# A Minibinder Against a MarR-Family Regulator

The target was a MarR-family transcriptional regulator from the Terrabacteria group, possibly one domain of the full protein. Its site spanned helices, strands and loops, mixing nonpolar patches with charged side chains.

Target sequence: MPTHYEGSEEERRSLDLYIKLVRASNRVFEAAHDGLEGLTPTQFGVLEALLHLGPQMPSQLAQKHLKSPNNMTSVLDGLEKLELVRRERCREDRRVLWIHLTEAGRELIAAEFPKHVRRVVDLTSALTPKEQQTLDSLLRKLGHQAA

Starting binder, 79 residues: SKLEKVFNKLAKEYIKNFDKFKKKGMTVDDIKVDFMEKLVKELKKNGVELDYKKLEKLVNTDEFEELQFKFYSKLQKLQ

A model of the two together, with the target as the first chain:
Amino acid sequence: MPTHYEGSEEERRSLDLYIKLVRASNRVFEAAHDGLEGLTPTQFGVLEALLHLGPQMPSQLAQKHLKSPNNMTSVLDGLEKLELVRRERCREDRRVLWIHLTEAGRELIAAEFPKHVRRVVDLTSALTPKEQQTLDSLLRKLGHQAA
Amino acid sequence: SKLEKVFNKLAKEYIKNFDKFKKKGMTVDDIKVDFMEKLVKELKKNGVELDYKKLEKLVNTDEFEELQFKFYSKLQKLQ
């Protein structure tokens, strides 16, 4: 249904599109992250990055998740308290810190990431492969405009 | 690039010596960190100025991420 905003056809069309984009994005994101073993989406993403990329500096993780260094410190503190990651300080430069998965962290994310992928596949299956390709192109275009 | 030359030369050495590192009790993740710390030293030897901030910038470039991903993936396969 179109919005109830009284404006030009262009304004109403753009607003309706925007509202649908936000609603769909929020619903898909929440459904994709449902059942993550009590982890926030950022915590999950950090474990995934460590699994697929190996040990990382906190600044690498912060950049990948668009978080400030302070926010990433809090994320890593939580993961360390859960015993899913550990910090290793570089012997030759104490400012350099390596973030590692623990064995428990590796087991958790290795089991959970394929399930997450299956959830994403199921959620996107509402669209045909051709529709997915079109939407991918349109989202890239929109993302470049907003950048 | 200078980064690519130094990185790949060191990566080749680490792949060749993988079994030696494993026999010392190093996990693949231990080998990855050892590589990174040695890479910083080798880059400095090759005239790359690296303080902590410059290191943070370097490791967050697309070129570095691609090199690291390819190398780390190869190490994981050797496990």
């Amino acid at each position: 249904m179109p919005t109830h905003y009284e404006g030009s056809e262009e304004e109403r069309r753009s607003l309706d599109l925007y509202i649908k984009l936000v609603r769909a994005s929020n619903r898909v994101f929440e459904a994709a992250h449902d059942g993550l073993e009590g982890l926030t989406p950022t915590q999950f993403g950090v474990l995934e990055a460590l699994l697929h990329l190996g040990p990382q500096m906190p600044s690498q993780l912060a950049q990948k998740h668009l978080k400030s260094p302070n926010n990433m410190t809090s994320v890593l503190d939580g993961l360390e308290k859960l015993e899913l990651v550990r910090r290793e300080r570089c012997r030759e430069d104490r400012r350099v810190l390596w973030i590692h998965l623990t064995e428990a962290g590796r087991e958790l994310i290795a089991a959970e990431f394929p399930k997450h992928v299956r959830r994403v596949v199921d959620l996107t299956s509402a669209l045909t492969p051709k529709e997915q390709q079109t939407l991918d192109s349109l989202l890239r275009k929109l993302g470049h405009q907003a950048a | 690039s200078k980064l690519e030359k130094v990185f790949n030369k060191l990566a080749k050495e680490y792949i060749k010596n993988f079994d030696k590192f494993k026999k010392k009790g190093m996990t693949v993740d231990d080998i990855k960190v050892d590589f990174m710390e040695k890479l910083v030293k080798e880059l400095k030897k090759n005239g790359v100025e690296l303080d902590y901030k410059k290191l943070e910038k370097l490791v967050n470039t697309d070129e570095f991420e691609e090199l690291q991903f390819k190398f780390y993936s190869k190490l994981q396969k050797l496990q």

The binder's second helix lay against target Pro55 and Trp98, its third ran from target Val96 to Gln63, and its fourth reached target Leu53 and Lys64. All structures and binding effects were predicted from computer models, and none was measured. Each mutant was made from, and compared with, the best binder so far, called the parent sequence.

## Charged positions around the site

With aspartate 29 to asparagine in place, the binder was predicted to fall far below the parent sequence. Asp29 had rested on target Pro55 and formed a salt bridge with target Arg106. A neutral amide cannot form that ion pair, but no reliable complex emerged to show the consequences.

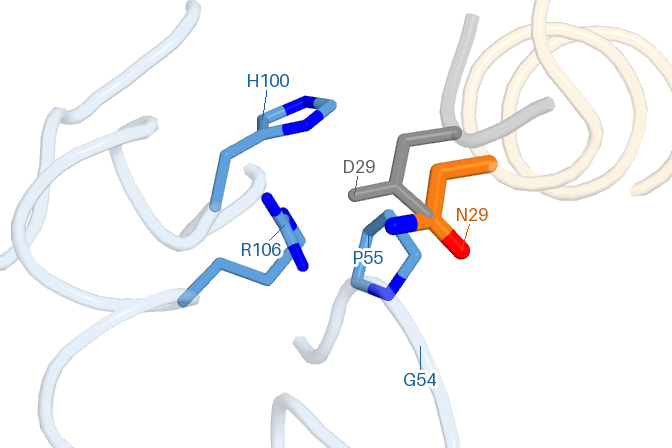
Aspartate 29 to asparagine near target Pro55 and Arg106, with the old side chain gray, the new one orange and target residues blue. Throughout, dashed lines are the polar contacts of just the one model drawn; the discussion ignores those that don't recur across predictions.

For glutamate 56 to glutamine, glutamate 65 to aspartate and glutamine 68 to lysine together, predicted binding was far lower. Glu56 had lain against target Ser59, Glu65 had paired with target Lys64, and Gln68 had grazed target Gln56 and Gln60. The mutant's placement was uncertain, and no single mutation could be blamed.

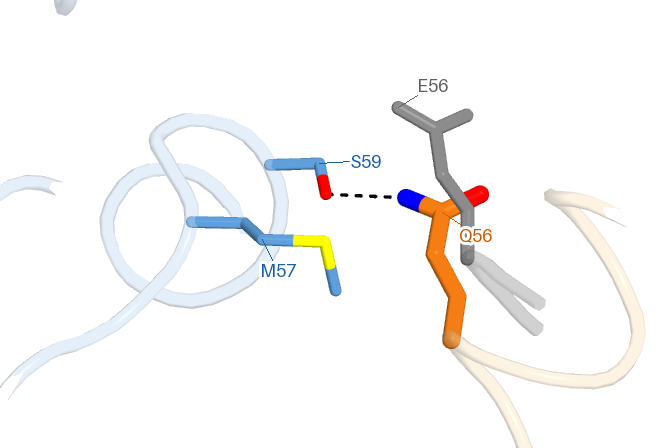
Glutamate 56 to glutamine, with target Met57 and Ser59.

## The surface around target Trp98

The valine 59 to leucine mutant was expected to bind less tightly than the parent sequence. Leucine kept valine's packing and backbone hydrogen bond with target Gln60 and also reached target Trp98. However, binder Lys41 lost its salt bridge to target Glu92, suggesting that the extra bulk shifted the interface.

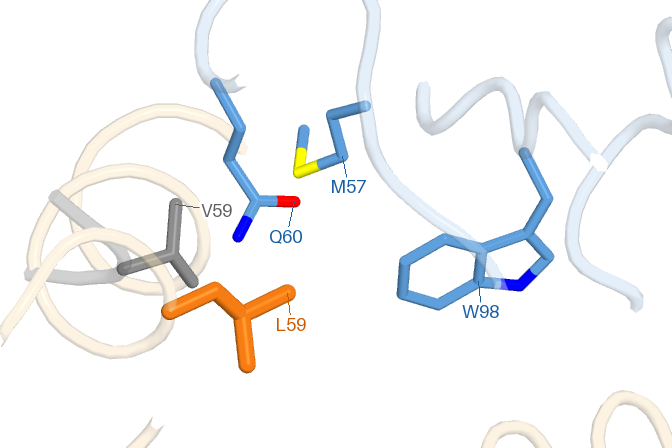
Valine 59 to leucine, with target Met57, Gln60 and Trp98.

Valine 33 to isoleucine gave a worse predicted binder. Like valine, isoleucine covered target Pro55 and Trp98, and it added target His100. Binder Glu37 lost its hydrogen bond to that tryptophan, so even one more carbon may have crowded the spot.

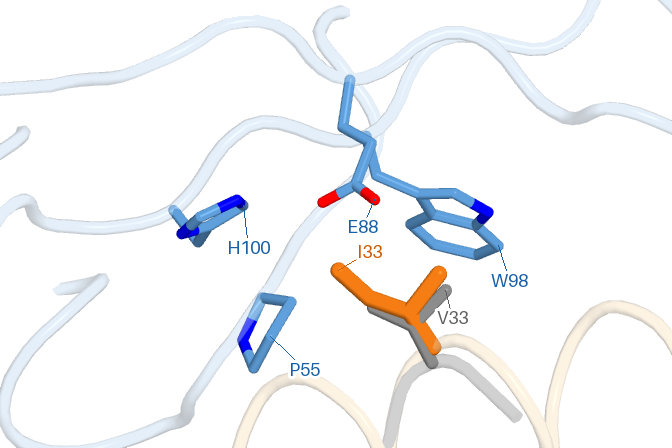
Valine 33 to isoleucine, with target Pro55, Trp98 and His100.

With glutamate 37 to methionine, the binder underperformed the parent sequence in the prediction. Glutamate had touched target Cys90 and hydrogen-bonded to target Trp98. Methionine instead lay against target Glu88 and Trp98, apparently a poor exchange for the acid. Binder Lys32 also came close to the like-charged target Arg106.

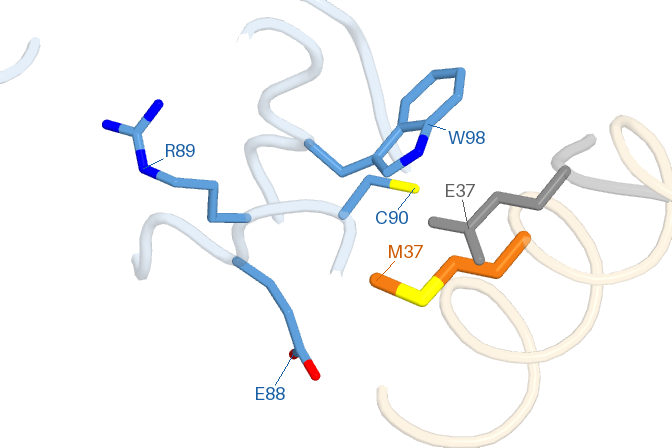
Glutamate 37 to methionine, with target Glu88, Cys90 and Trp98.

For glutamate 37 to isoleucine, computed binding was lower. The branched hydrocarbon could not accept a hydrogen bond from target Trp98 and found no lasting contact. Both nonpolar replacements thus suggested a preference for polarity here.

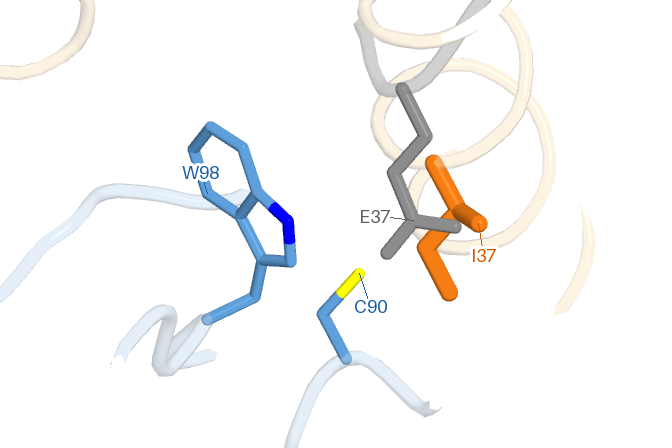
Glutamate 37 to isoleucine, with target Cys90 and Trp98.

## The third helix and target Met57

The glutamate 56 to leucine mutant was predicted to bind more tightly and became the parent sequence. Glutamate had sat against target Ser59, whereas leucine only brushed it and target Met57. Binder Tyr52 gained a hydrogen bond to the backbone of target Arg95, while binder Leu55 left target Met57. These contacts did not clearly explain the gain.

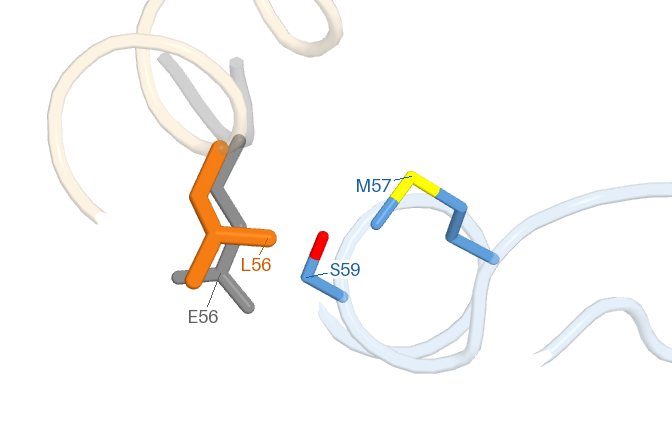
Glutamate 56 to leucine, with target Met57 and Ser59.

Combining aspartate 29 to serine, tyrosine 52 to tryptophan and valine 59 to serine gave a far worse predicted binder, with no dependable position on the target. The mutations removed the charge facing target Arg106, enlarged the ring against target Arg95 and Val96, and put a hydroxyl beside target Met57. Any could have contributed.

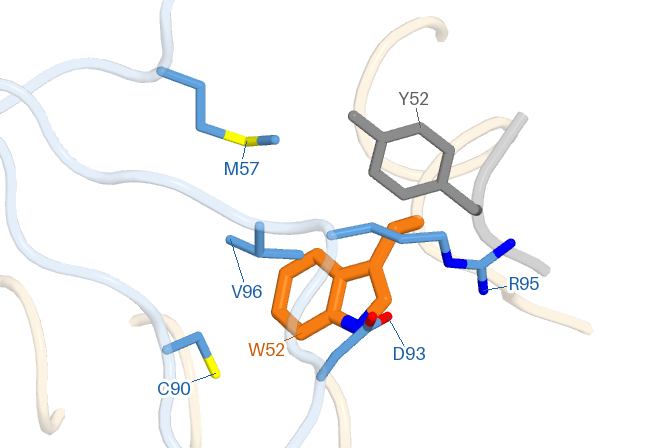
Tyrosine 52 to tryptophan, laid onto the parent's pose, with target Met57, Arg95 and Val96.

With glutamate 42 to leucine, tyrosine 52 to phenylalanine and leucine 56 to glutamate, the binder was predicted to outperform the parent sequence and replaced it. Position 42 made no stable contact before or after. Phe52 gave up the hydrogen bond to target Arg95 but still packed against that residue and target Val96. Glu56 returned to target Ser59, and binder Leu55 to target Met57. Since position 56 had reverted, the advantage over the starting binder lay with the other two mutations, singly or jointly.

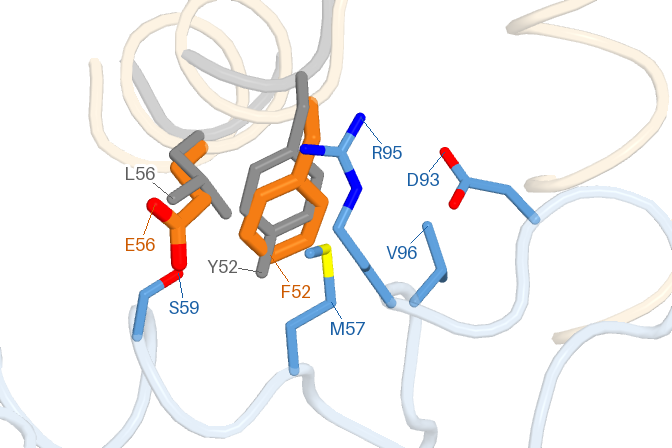
Tyrosine 52 to phenylalanine and leucine 56 to glutamate, with target Ser59, Arg95 and Val96.

## Around target Pro55 and Arg106

For lysine 32 to glutamine, predicted binding was higher, and the mutation was carried forward. Both side chains lay on target Pro55, but glutamine plausibly relieved repulsion from target Arg106. Binder Glu56 and Val59 also gained hydrogen bonds to target Ser59 and Gln60, respectively.

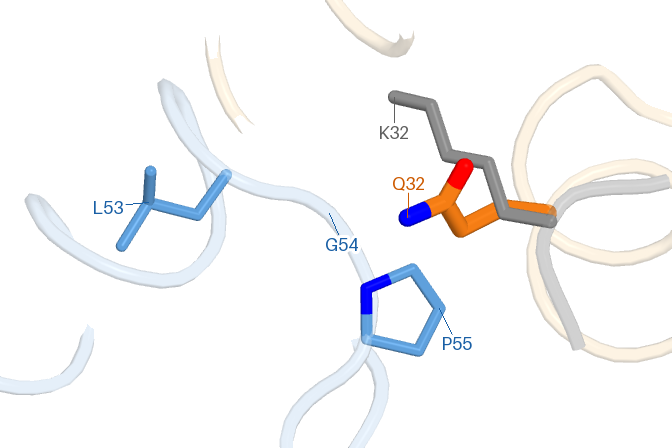
Lysine 32 to glutamine, with target Leu53, Gly54 and Pro55.

The mutant with aspartate 29 to asparagine, glutamate 49 to tyrosine and tyrosine 72 to phenylalanine was expected to bind about as tightly as the parent sequence, which was retained. Asn29 traded its salt bridge for hydrogen bonds to target Leu101, Thr102, Glu103 and Arg106. Phe72 stayed on target Leu53 without tyrosine's hydrogen bond to Arg106, and position 49 remained out of contact. The new polar network may have offset binder Val33 leaving target Pro55 and Trp98.

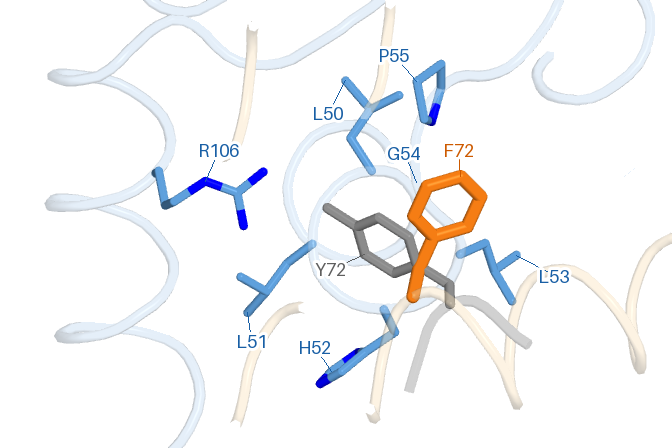
Tyrosine 72 to phenylalanine, with target His52, Leu53, Pro55 and Arg106.

Aspartate 29 to glutamate, lysine 41 to leucine and glutamate 56 to phenylalanine together made a far worse predicted binder. Glu29 preserved the salt bridge to target Arg106, but Leu41 lost the one to target Glu92, and Phe56 touched target Ser59 without hydrogen bonding. Binder Phe52 also left target Met57, Arg95 and Val96, suggesting that this flank had loosened.

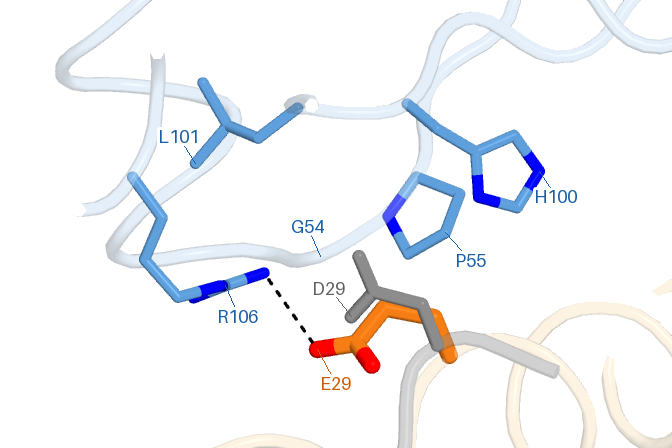
Aspartate 29 to glutamate, with target Pro55 and Arg106.

With valine 33 to phenylalanine, valine 59 to threonine and glutamine 68 to phenylalanine, the binder fell far short of the parent sequence in the prediction. No trustworthy complex resulted. Crowding at target Pro55 and Trp98 was one possible cause, as was losing the hydrogen bonds from binder Gln68 to target Gln56 and Gln60.

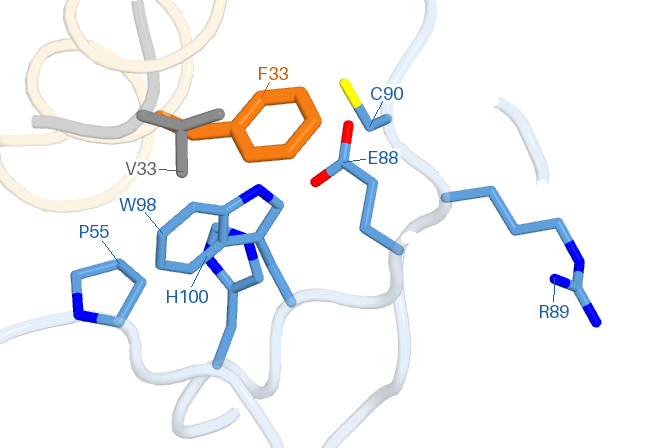
Valine 33 to phenylalanine, with target Pro55, Trp98 and His100.

For aspartate 29 to asparagine, phenylalanine 64 to asparagine and glutamine 76 to asparagine, computed binding was far lower. Asn29 kept target Pro55 but lost the salt bridge, and the other two positions lost their faint contacts. Phe64 may also have supported the binder's own fold.

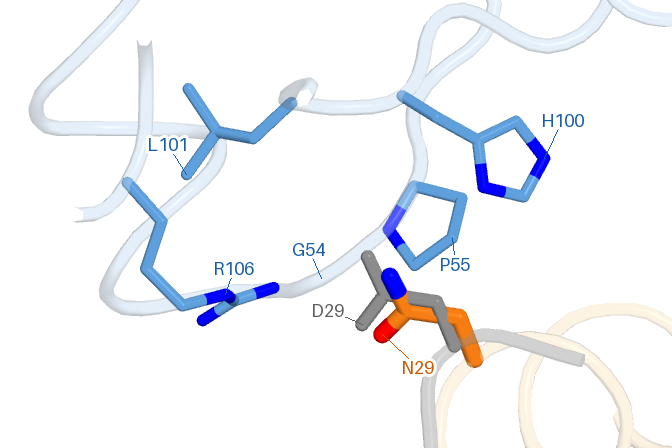
Aspartate 29 to asparagine, with target Pro55, Leu101 and Arg106.

## Acidic side chains of the second helix

The glutamate 37 to aspartate mutant was predicted to bind about as tightly as the parent sequence and was not adopted. The shorter acid only skimmed target Cys90 and lacked the hydrogen bond to target Trp98. Given the methionine and isoleucine results, charge or polarity seemed more important than that particular bond.

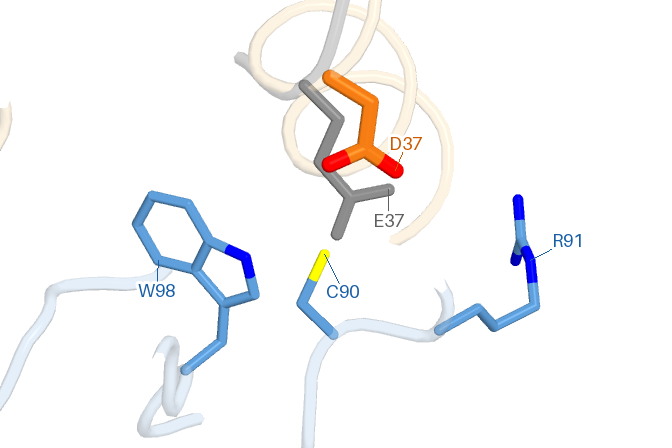
Glutamate 37 to aspartate, with target Cys90, Arg91 and Trp98.

Aspartate 29 to asparagine, made alone in this parent sequence, gave a worse predicted binder. Asn29 still rested on target Pro55 but no longer paired with target Arg106. This suggested that the charge helped when no new bonds at this position replaced it.

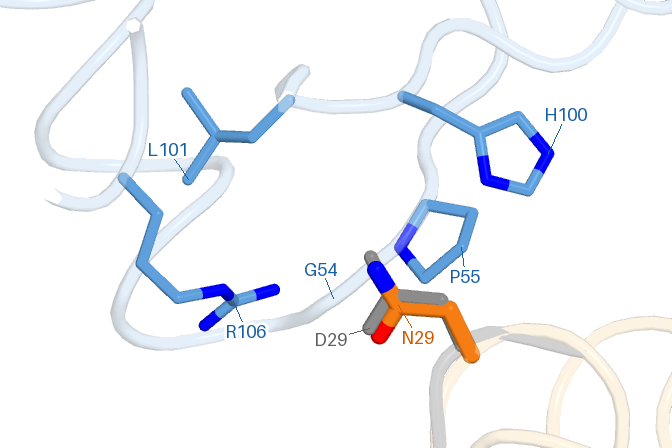
Aspartate 29 to asparagine, with target Gly54, Pro55 and Arg106.

## The fourth helix and neighboring contacts

With tyrosine 72 to phenylalanine, the binder matched the parent sequence in the prediction, and tyrosine stayed. The ring still covered target His52, Leu53 and Gly54, so the hydroxyl's bond to target Arg106 appeared dispensable.

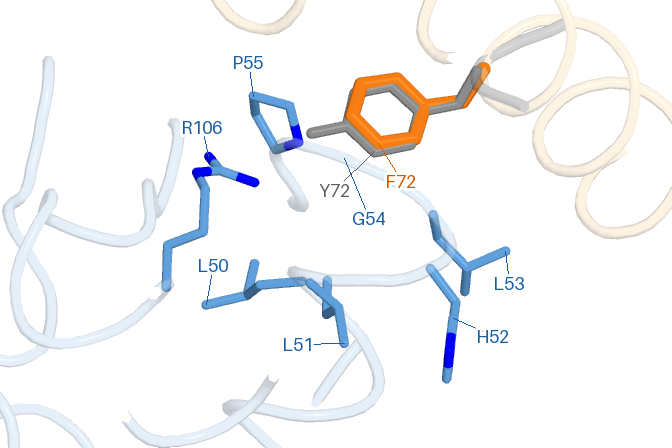
Tyrosine 72 to phenylalanine, with target His52, Leu53, Gly54 and Arg106.

For aspartate 29 to glutamine, asparagine 60 to leucine and glutamine 68 to asparagine, predicted binding was steady, leaving the parent sequence unchanged. Gln29 lost the salt bridge but reached target His100 and hydrogen-bonded to the backbone of target Leu101, perhaps compensating. Leu60 preserved the contacts with target Gln60 and Gln63, while Asn68 bonded to the backbone of target Leu53 in place of target Gln56 and Gln60.

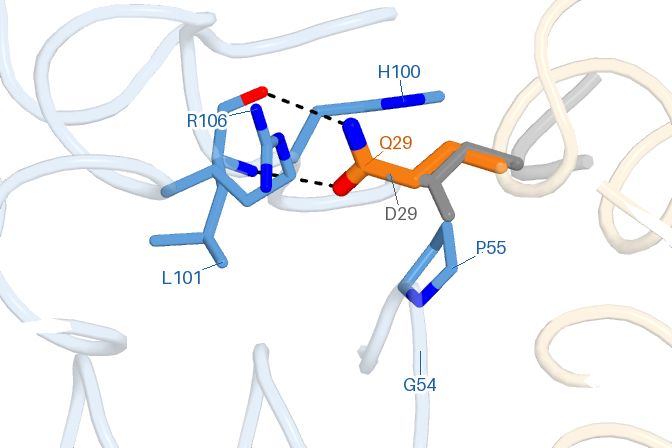
Aspartate 29 to glutamine, with target Pro55, His100, Leu101 and Arg106.

The tyrosine 72 to threonine mutant was expected to bind less tightly. Threonine gained a hydrogen bond to the backbone of target Leu53 but lost target Gly54 and Arg106. Since phenylalanine had been tolerated, the missing aromatic surface was the likely cost.

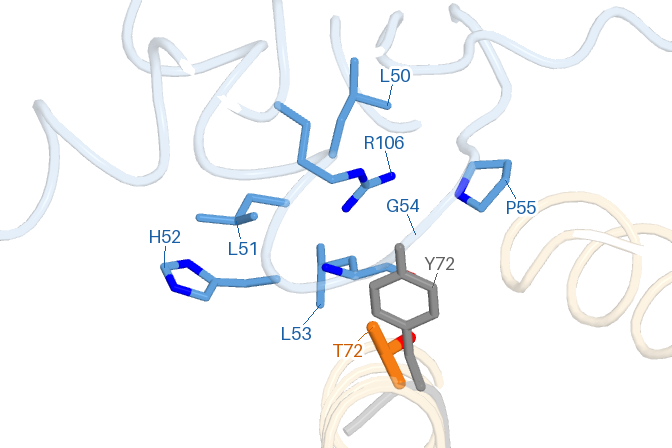
Tyrosine 72 to threonine, with target His52, Leu53 and Gly54.

## What the site favored

The best design carried lysine 32 to glutamine, glutamate 42 to leucine and tyrosine 52 to phenylalanine. It was predicted to bind far better than the starting binder, with a confidently modelled interface.

Final binder: SKLEKVFNKLAKEYIKNFDKFKKKGMTVDDIQVDFMEKLVKLLKKNGVELDFKKLEKLVNTDEFEELQFKFYSKLQKLQ

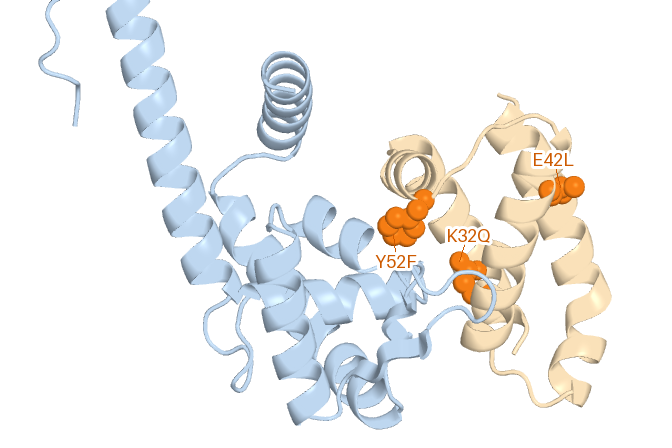
The whole final complex, with the target pale blue, the binder pale orange and the side chains that differ from the start as orange spheres.

The predictions favored compact valines at binder positions 33, against target Pro55 and Trp98, and 59, against target Gln60. Aromatic rings suited position 72, over target His52 to Gly54, and position 52, where the best design set phenylalanine against target Met57, Arg95 and Val96.

Around this packing, the models preferred neutral glutamine to lysine at binder position 32, an acid at 37, and aspartate at 29 facing target Arg106. Amides at 29 held level only in combinations where they reached target Leu101. Binder Lys41 and Glu65 kept salt bridges to target Glu92 and Lys64, though neither was tested alone. The changes to avoid, by these predictions, were extra bulk at 33 or 59, nonpolar side chains at 37, loss of the ring at 72, and uncompensated loss of the charge at 29.